A cysteine on a helix of adenosylcobinamide kinase, from Bacillota, is the most distinctive residue of the site considered here. Arginines and lysines lie around it, and the site extends onto neighboring strands and a loop. The binder is a helical miniprotein of 86 residues.

Target sequence: MRFVIGGADSGKRDFVRENYGIDEILMADYDSVLTAKAVYGFHIFIKKLMADGKDIVAVIDEISEENHDITIISTEIGYGVVPMDKGDREWRETVGRTCCYIAKKADEVVRVVCGVGNRIK

Starting binder: SEFERTLEGFMKIKKEYEGKFEKILLAKLGKKLSEEEIQAALEQAKGSFMMVVIRGMAQNRTEAQVRRSFQDEVDELMAHLEAAAA

Predicted starting complex, target first:
């Protein structure tokens, strides 16, 4: 499992296409996370999991077991925006905590800044 | 689990450094920045501090190493904000 994180518009999807040879990157949802070579928008998928009352750790474990080679792309949430309601603050915290779990579980973790990948793990 | 205990330990340190950053920010720039600018800086710091935790978990860092990284991040954020406010 590979994890790619960075700010909005940091060039994450282009980085994945160019460096891993993955040409189809699907929006993360219940089906794509189990079948795709790469998914984007994982922070939005976490919001969906929260709304659906899912056990997020269990979902990540299922992804790792059924789609071991997945590349997961997520946006870093929190830069330059003040959340106006409690739901957005809970979402940002949950995304951060989930990213910690994915980063621990993944074989490779890369942060993309201005189109440049920096290997964290 | 060990993961959960480690993560909660790092998150407690994160909250400690959020408070430390807020105190330093208000002390040095509280008269120069609007209330809106102060809140934006606090939210930016929370995002940067979450990246410290994510890296710490990914790299199996100790709490001592994570504390050093938080202090470095506070210093860098304050230097940036002070330069921008000058």
């Amino acid at each position: 499992m590979r994890f790619v994180i960075g700010g909005a518009d940091s060039g994450k999807r282009d980085f994945v296409r160019e460096n891993y040879g993955i040409d189809e990157i699907l929006m993360a949802d219940y089906d794509s996370v189990l079948t795709a070579k790469a998914v984007y928008g994982f922070h939005i998928f976490i919001k969906k999991l929260m709304a659906d009352g899912k056990d997020i750790v269990a979902v990540i474990d299922e992804i790792s077991e059924e789609n071991h080679d997945i590349t997961i792309i997520s946006t870093e949430i929190g830069y330059g925006v003040v959340p106006m309601d409690k739901g957005d603050r809970e979402w940002r915290e949950t995304v951060g905590r989930t990213c910690c779990y994915i980063a621990k579980k993944a074989d490779e973790v890369v942060r993309v800044v201005c189109g440049v990948g920096n290997r964290i793990k | 689990s060990e993961f959960e205990r480690t993560l909660e330990g790092f998150m407690k340190i994160k909250k400690e450094y959020e408070g430390k950053f807020e105190k330093i920010l208000l002390a040095k720039l509280g008269k120069k920045l609007s209330e809106e600018e102060i809140q934006a800086a606090l939210e930016q710091a929370k995002g940067s501090f979450m990246m410290v935790v994510i890296r710490g978990m990914a790299q199996n860092r100790t709490e001592a190493q994570v504390r050093r990284s938080f202090q470095d991040e506070v210093d860098e954020l304050m230097a940036h904000l002070e330069a921008a406010a000058a």

The binder's first two helices meet the target around that cysteine, C100. All structures are computed, and each change in binding is a prediction model's assessment of the variant's interface, not a measurement.

## Step 1: F3Y

With F3Y, predicted affinity is far lower than for the starting design. Binder F3, in helix 1, rests against target C100, Y101 and K104, whereas the tyrosine variant cannot be placed with confidence. The only addition is a hydroxyl, which may be costly to bury here.

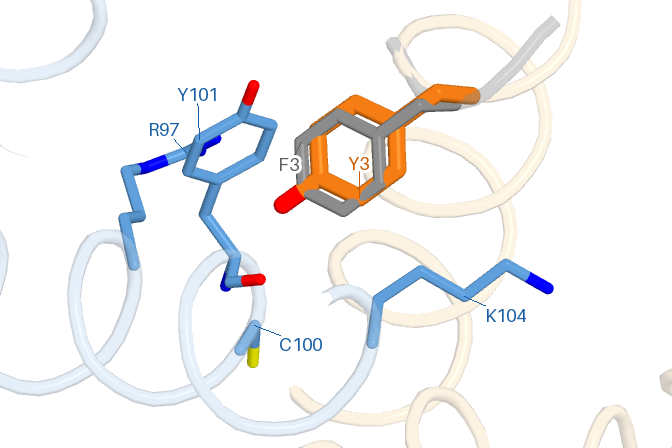
F3Y, with the old side chain in gray, the new one in orange, and target R97, C100, Y101 and K104 in blue. Throughout, dashed lines are the polar contacts of just the one model drawn; the text counts only contacts that most of the models share.

## Step 2: E43V

E43V is strongly disfavored by the calculation. In binder helix 2, E43 touches target V82 and forms a salt bridge with target R92. Valine cannot pair with arginine, which may be why the variant has no reliable binding mode.

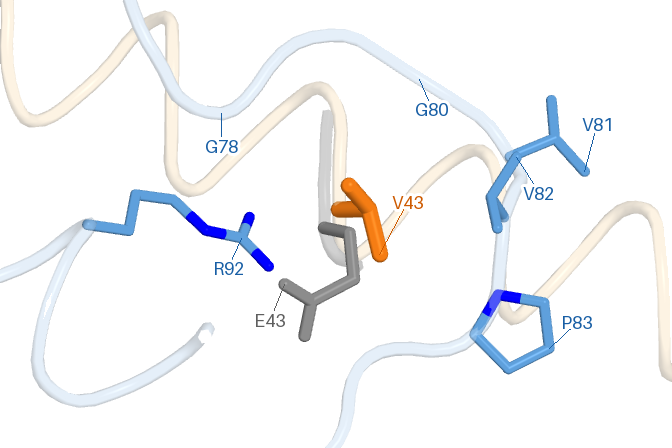
E43V beside target V82, P83 and R92.

## Step 3: A40W+M51Y+V53Y+A58V

A40W+M51Y+V53Y+A58V is a far poorer predicted binder. Along binder helix 2, M51 meets target I5, E76 and R111, V53 meets target C100, and A58 meets target A103 and K121, while A40 has no steady partner. The variant's placement is uncertain. Crowding is plausible, but no single substitution can be blamed.

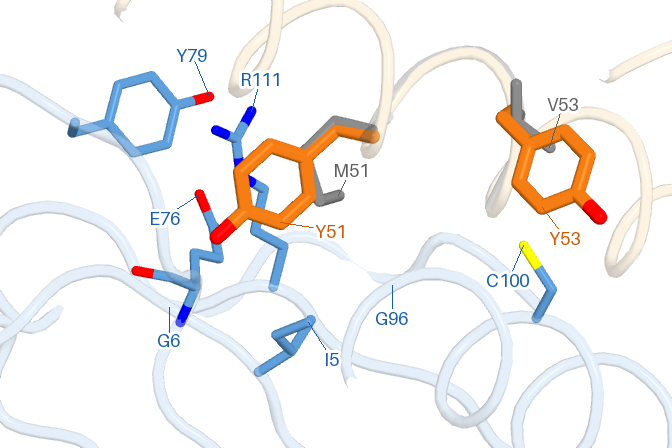
M51Y and V53Y laid onto the earlier pose, near target I5, E76, C100 and R111.

## Step 4: M50F

M50F comes out far behind in the prediction. Binder M50, in helix 2, lies over target G96, and phenylalanine leaves the complex poorly defined. Glycine exposes the helix backbone, which a flexible methionine probably follows more easily than a rigid ring.

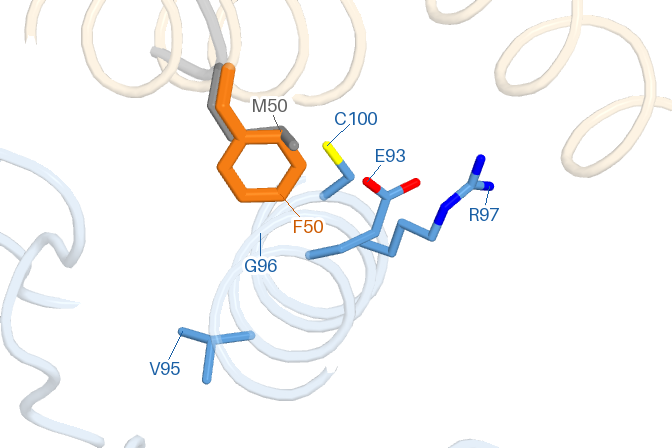
M50F laid onto the earlier pose, near target G96, R97 and C100.

## Step 5: R55H

R55H is predicted to bind worse. Binder R55, in helix 2, leans on target I120 but sits near the like charge of target R111. Histidine should ease that repulsion, yet yields no dependable pose, suggesting that arginine's long reach matters more.

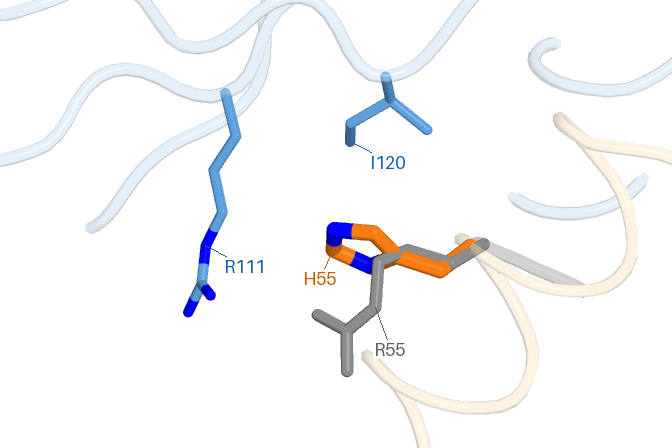
R55H with target R111 and I120.

## Step 6: M57Y

Predicted affinity is much lower with M57Y. Binder M57, late in helix 2, contacts target C100, while the variant finds no convincing fit. A broad aromatic ring may be too bulky for this spot.

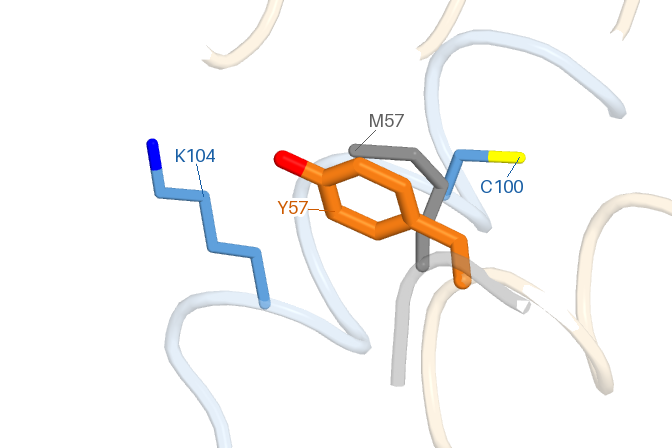
M57Y beside target C100 and K104.

## Step 7: K46E

K46E is favored by the calculation. Binder K46, in helix 2, has no steady contact, but glutamate forms a salt bridge with target R92, which binder E43 gives up. The reversal probably helps by removing a positive charge near the arginine and supplying a better-placed partner. This variant replaces the starting design as the current lead.

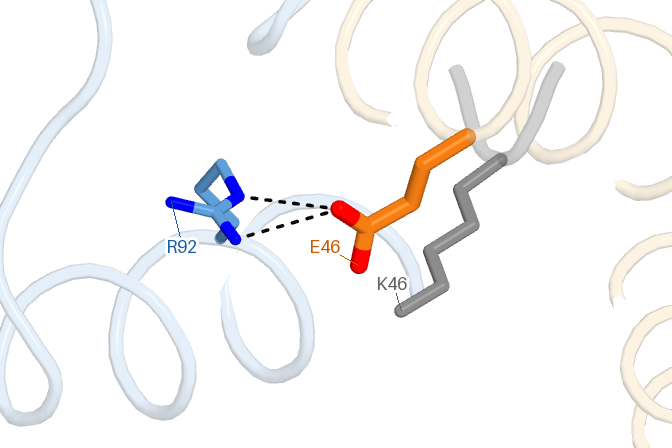
K46E with target R92.

## Step 8: E8Y+G47V+I54Y+A58E

E8Y+G47V+I54Y+A58E is predicted to bind far worse than the current lead. In binder helix 1, E8 pairs with target R97. In helix 2, G47 grazes target I77 and G78, I54 covers target C99 and C100, and A58 meets target A103. No trustworthy pose remains, perhaps because the set removes a salt bridge while enlarging three side chains that face the target.

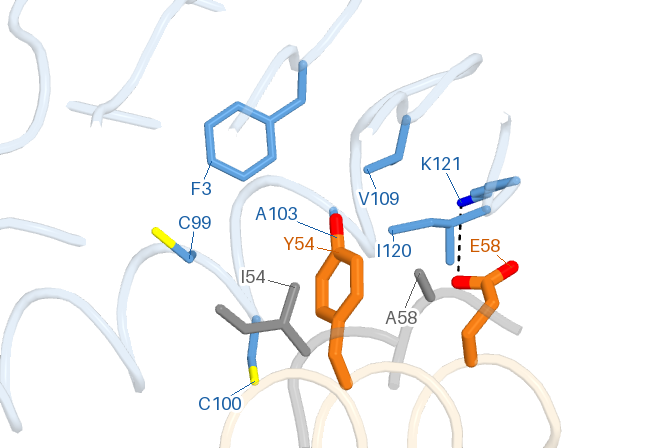
I54Y and A58E near target C99, C100, A103 and K121.

## Step 9: S48A

S48A makes a much poorer predicted binder. Binder S48, in helix 2, only brushes target Y79, yet the alanine variant cannot be positioned reliably. So light a contact does not explain the loss.

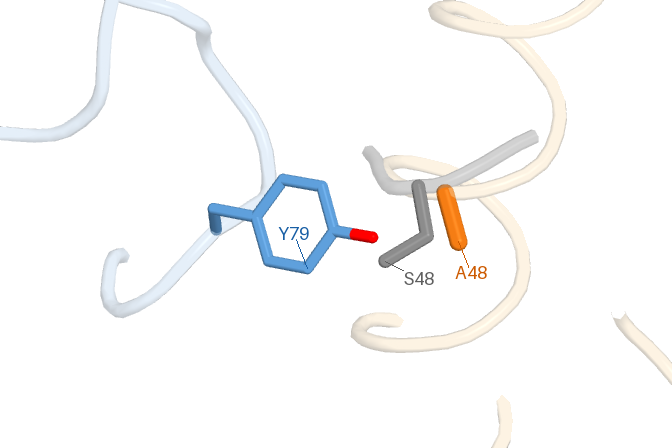
S48A beside target Y79.

## Step 10: M57W

The calculation strongly disfavors M57W. The contact between binder M57 and target C100 gives way to an uncertain complex, as it does with tyrosine. Together, the two results suggest little room for aromatic rings.

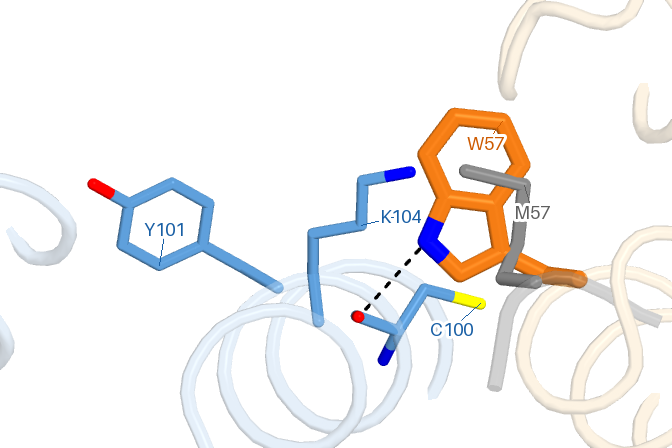
M57W with target C100, Y101 and K104.

## Step 11: F3Y+K15Y+A41L+A64E

F3Y+K15Y+A41L+A64E falls far behind in the prediction. Binder K15, A41 and A64, in helices 1, 2 and 3 respectively, lack steady target contacts, while F3 sits against target C100, Y101 and K104. The variant has no clear binding mode. F3Y alone causes a large predicted loss and could account for this one.

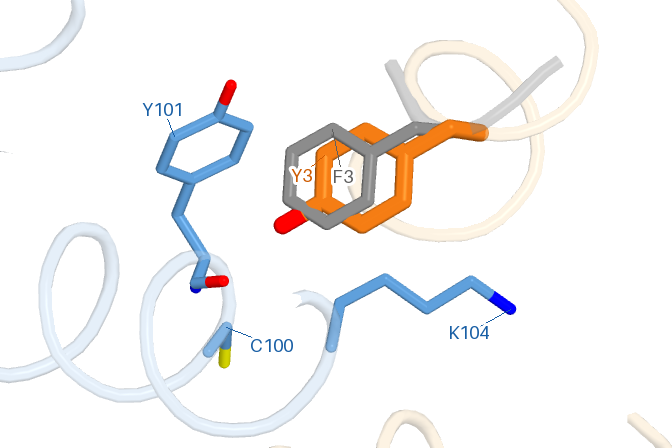
F3Y near target C100, Y101 and K104.

## Step 12: M11A+E46D+I54M+A58Y

For M11A+E46D+I54M+A58Y, predicted affinity is far lower. The set shortens binder M11, which reaches from helix 1 to target E93 and R97, and binder E46, the partner of target R92. It also reshapes binder I54 over the two target cysteines and enlarges binder A58 against target A103. Any of these might disturb the fit, and the pose is too uncertain to tell which.

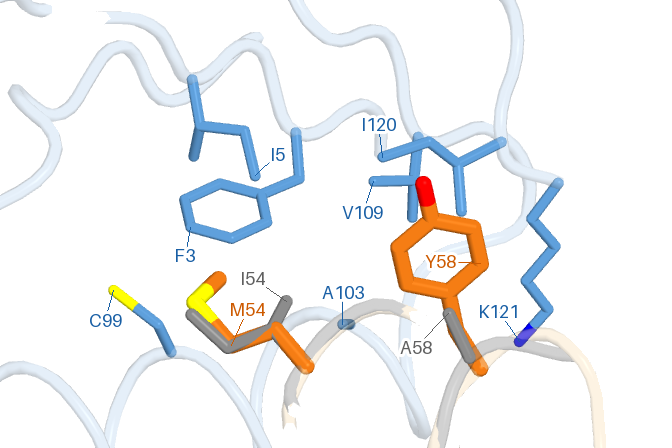
A58Y and I54M laid onto the earlier pose, near target C99, A103, I120 and K121.

## Step 13: M57I

M57I is a better predicted binder. Isoleucine keeps methionine's contact with target C100 and adds one with target K104, although binder V53 loses target C100 and binder A58 loses target A103. A compact, branched side chain seems to fit beside the lysine's hydrocarbon stem where rings do not. M57I joins K46E in the current lead.

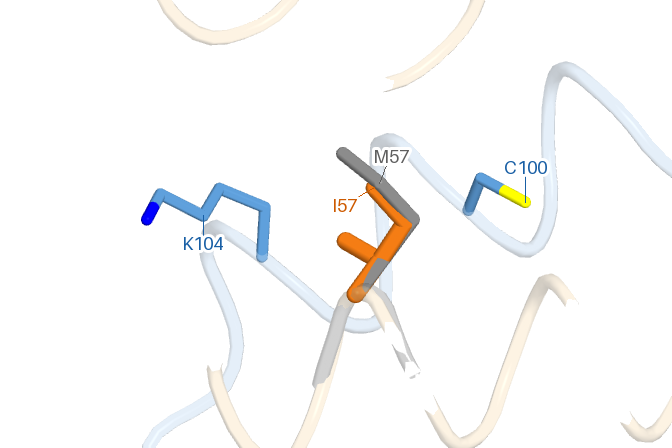
M57I beside target C100 and K104.

## Step 14: Q44R+S48A+Q59E+R68Q

Q44R+S48A+Q59E+R68Q comes out ahead in the prediction. In binder helix 2, Q44 skims target G78 and Y79, and arginine skims only Y79. Binder E59 stays against target I120 but lacks glutamine's hydrogen bond to its backbone, and binder N60 loses its hydrogen bond to target K104. Binder positions 48 and 68 have no steady contact before or after.

These contacts do not explain the gain, though a more negative net charge may suit this basic site. All four substitutions enter the current lead, including S48A, whose effect evidently depends on the surrounding sequence.

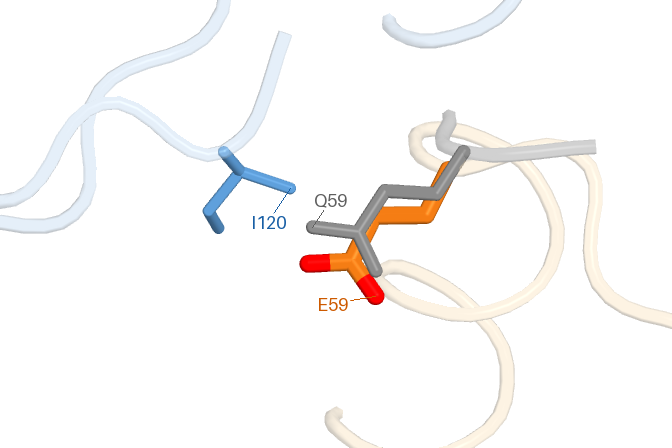
Q59E with target I120.

## Step 15: Q39E

Q39E leaves predicted affinity about the same. Neither side chain at this position in binder helix 2 steadily touches the target, so extra negative charge alone appears insufficient. The substitution is not kept.

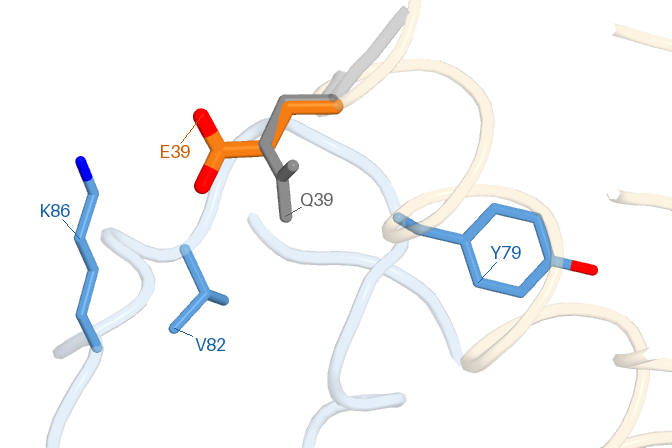
Q39E with target Y79, V82 and K86.

## Step 16: V52A

V52A comes out about level in the prediction. Although it lies between contacting residues of binder helix 2, neither valine nor alanine here engages the target consistently. The current lead stands.

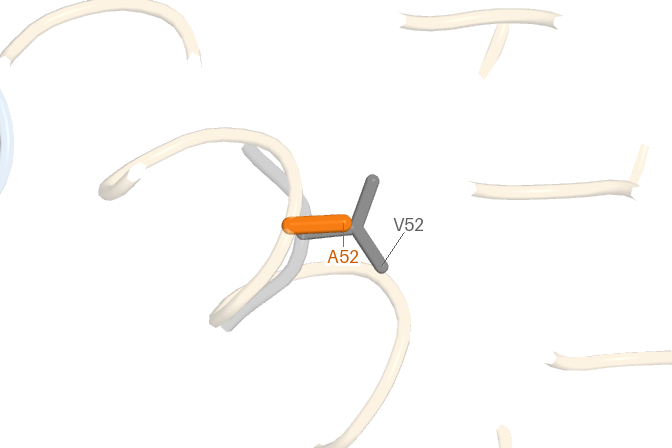
V52A, with no target residue close enough to draw.

## Step 17: E22K

E22K is predicted to bind about as well as the current lead. This position in binder helix 1 has no steady partner with either charge. Elsewhere, binder E43 gains a contact with target P83 without evident benefit, and the substitution is not carried forward.

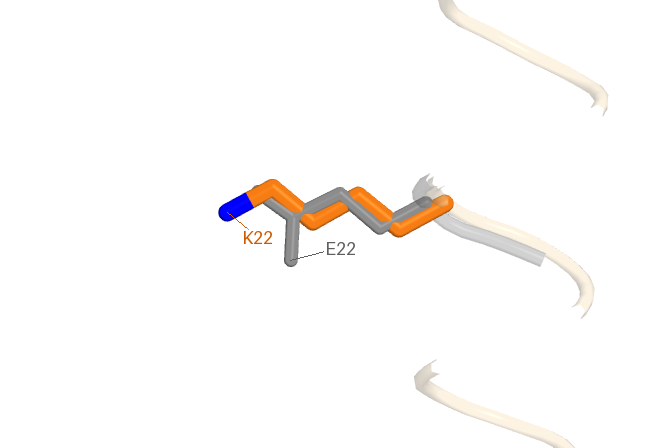
E22K, with no target residue near enough to show.

## Step 18: M11I+A40M+E43R+I57V

M11I+A40M+E43R+I57V is a poorer predicted binder. Binder M11 rests on target E93 and R97, whereas isoleucine only grazes R97. Binder R43 trades target V82 for M84 and brings a positive charge close to target R92. Binder V57 retains both of isoleucine's partners, and position 40 still has none. Lost packing and repulsion are plausible causes, but neither is isolated.

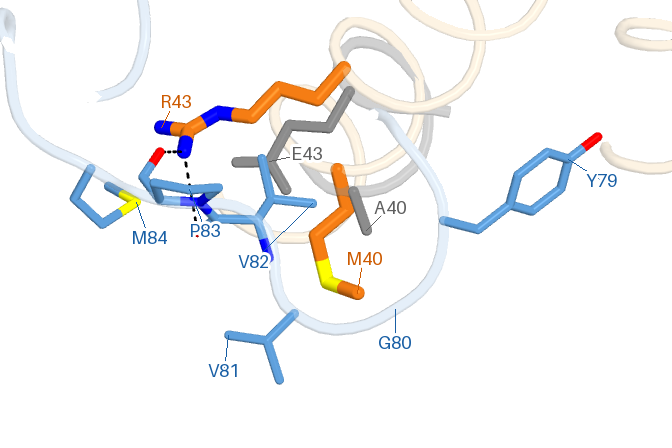
E43R and A40M near target V82, P83 and M84.

## What the target favors

The best design comes from step 14 and carries Q44R+K46E+S48A+M57I+Q59E+R68Q. It is predicted to bind far better than the starting design, with a confidently modelled interface.

Final binder: SEFERTLEGFMKIKKEYEGKFEKILLAKLGKKLSEEEIQAALERAEGAFMMVVIRGIAENRTEAQVRQSFQDEVDELMAHLEAAAA

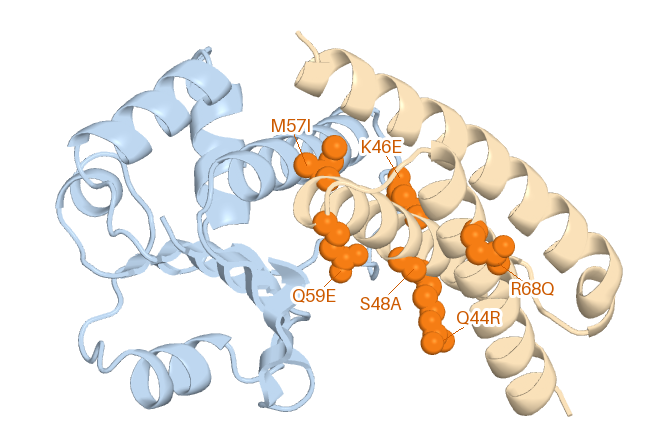
The final complex, with the target in pale blue, the binder in pale orange, and side chains that differ from the start as orange spheres.

The predictions favor a nonpolar patch around target C100, built from binder F3, L7, V53, I54 and I57, with isoleucine the best residue tried at position 57. Binder methionines extend the patch: M50 over target G96, M11 against target E93 and R97, and M51 against target E76 and R111. Acidic side chains suit the arginines of the target helix, with binder E8 pairing with R97 and binder E46 with R92. The long side chains of binder R55 and E59 cover target I120.

The calculation disfavors aromatic rings at binder positions 50 and 57, tyrosine at 3 and histidine at 55, and both variants that replace E43 fall behind. Sets that add bulk along the contacting face of helix 2 also fare poorly, while the substitutions tried at binder positions 22, 39 and 52 make little predicted difference.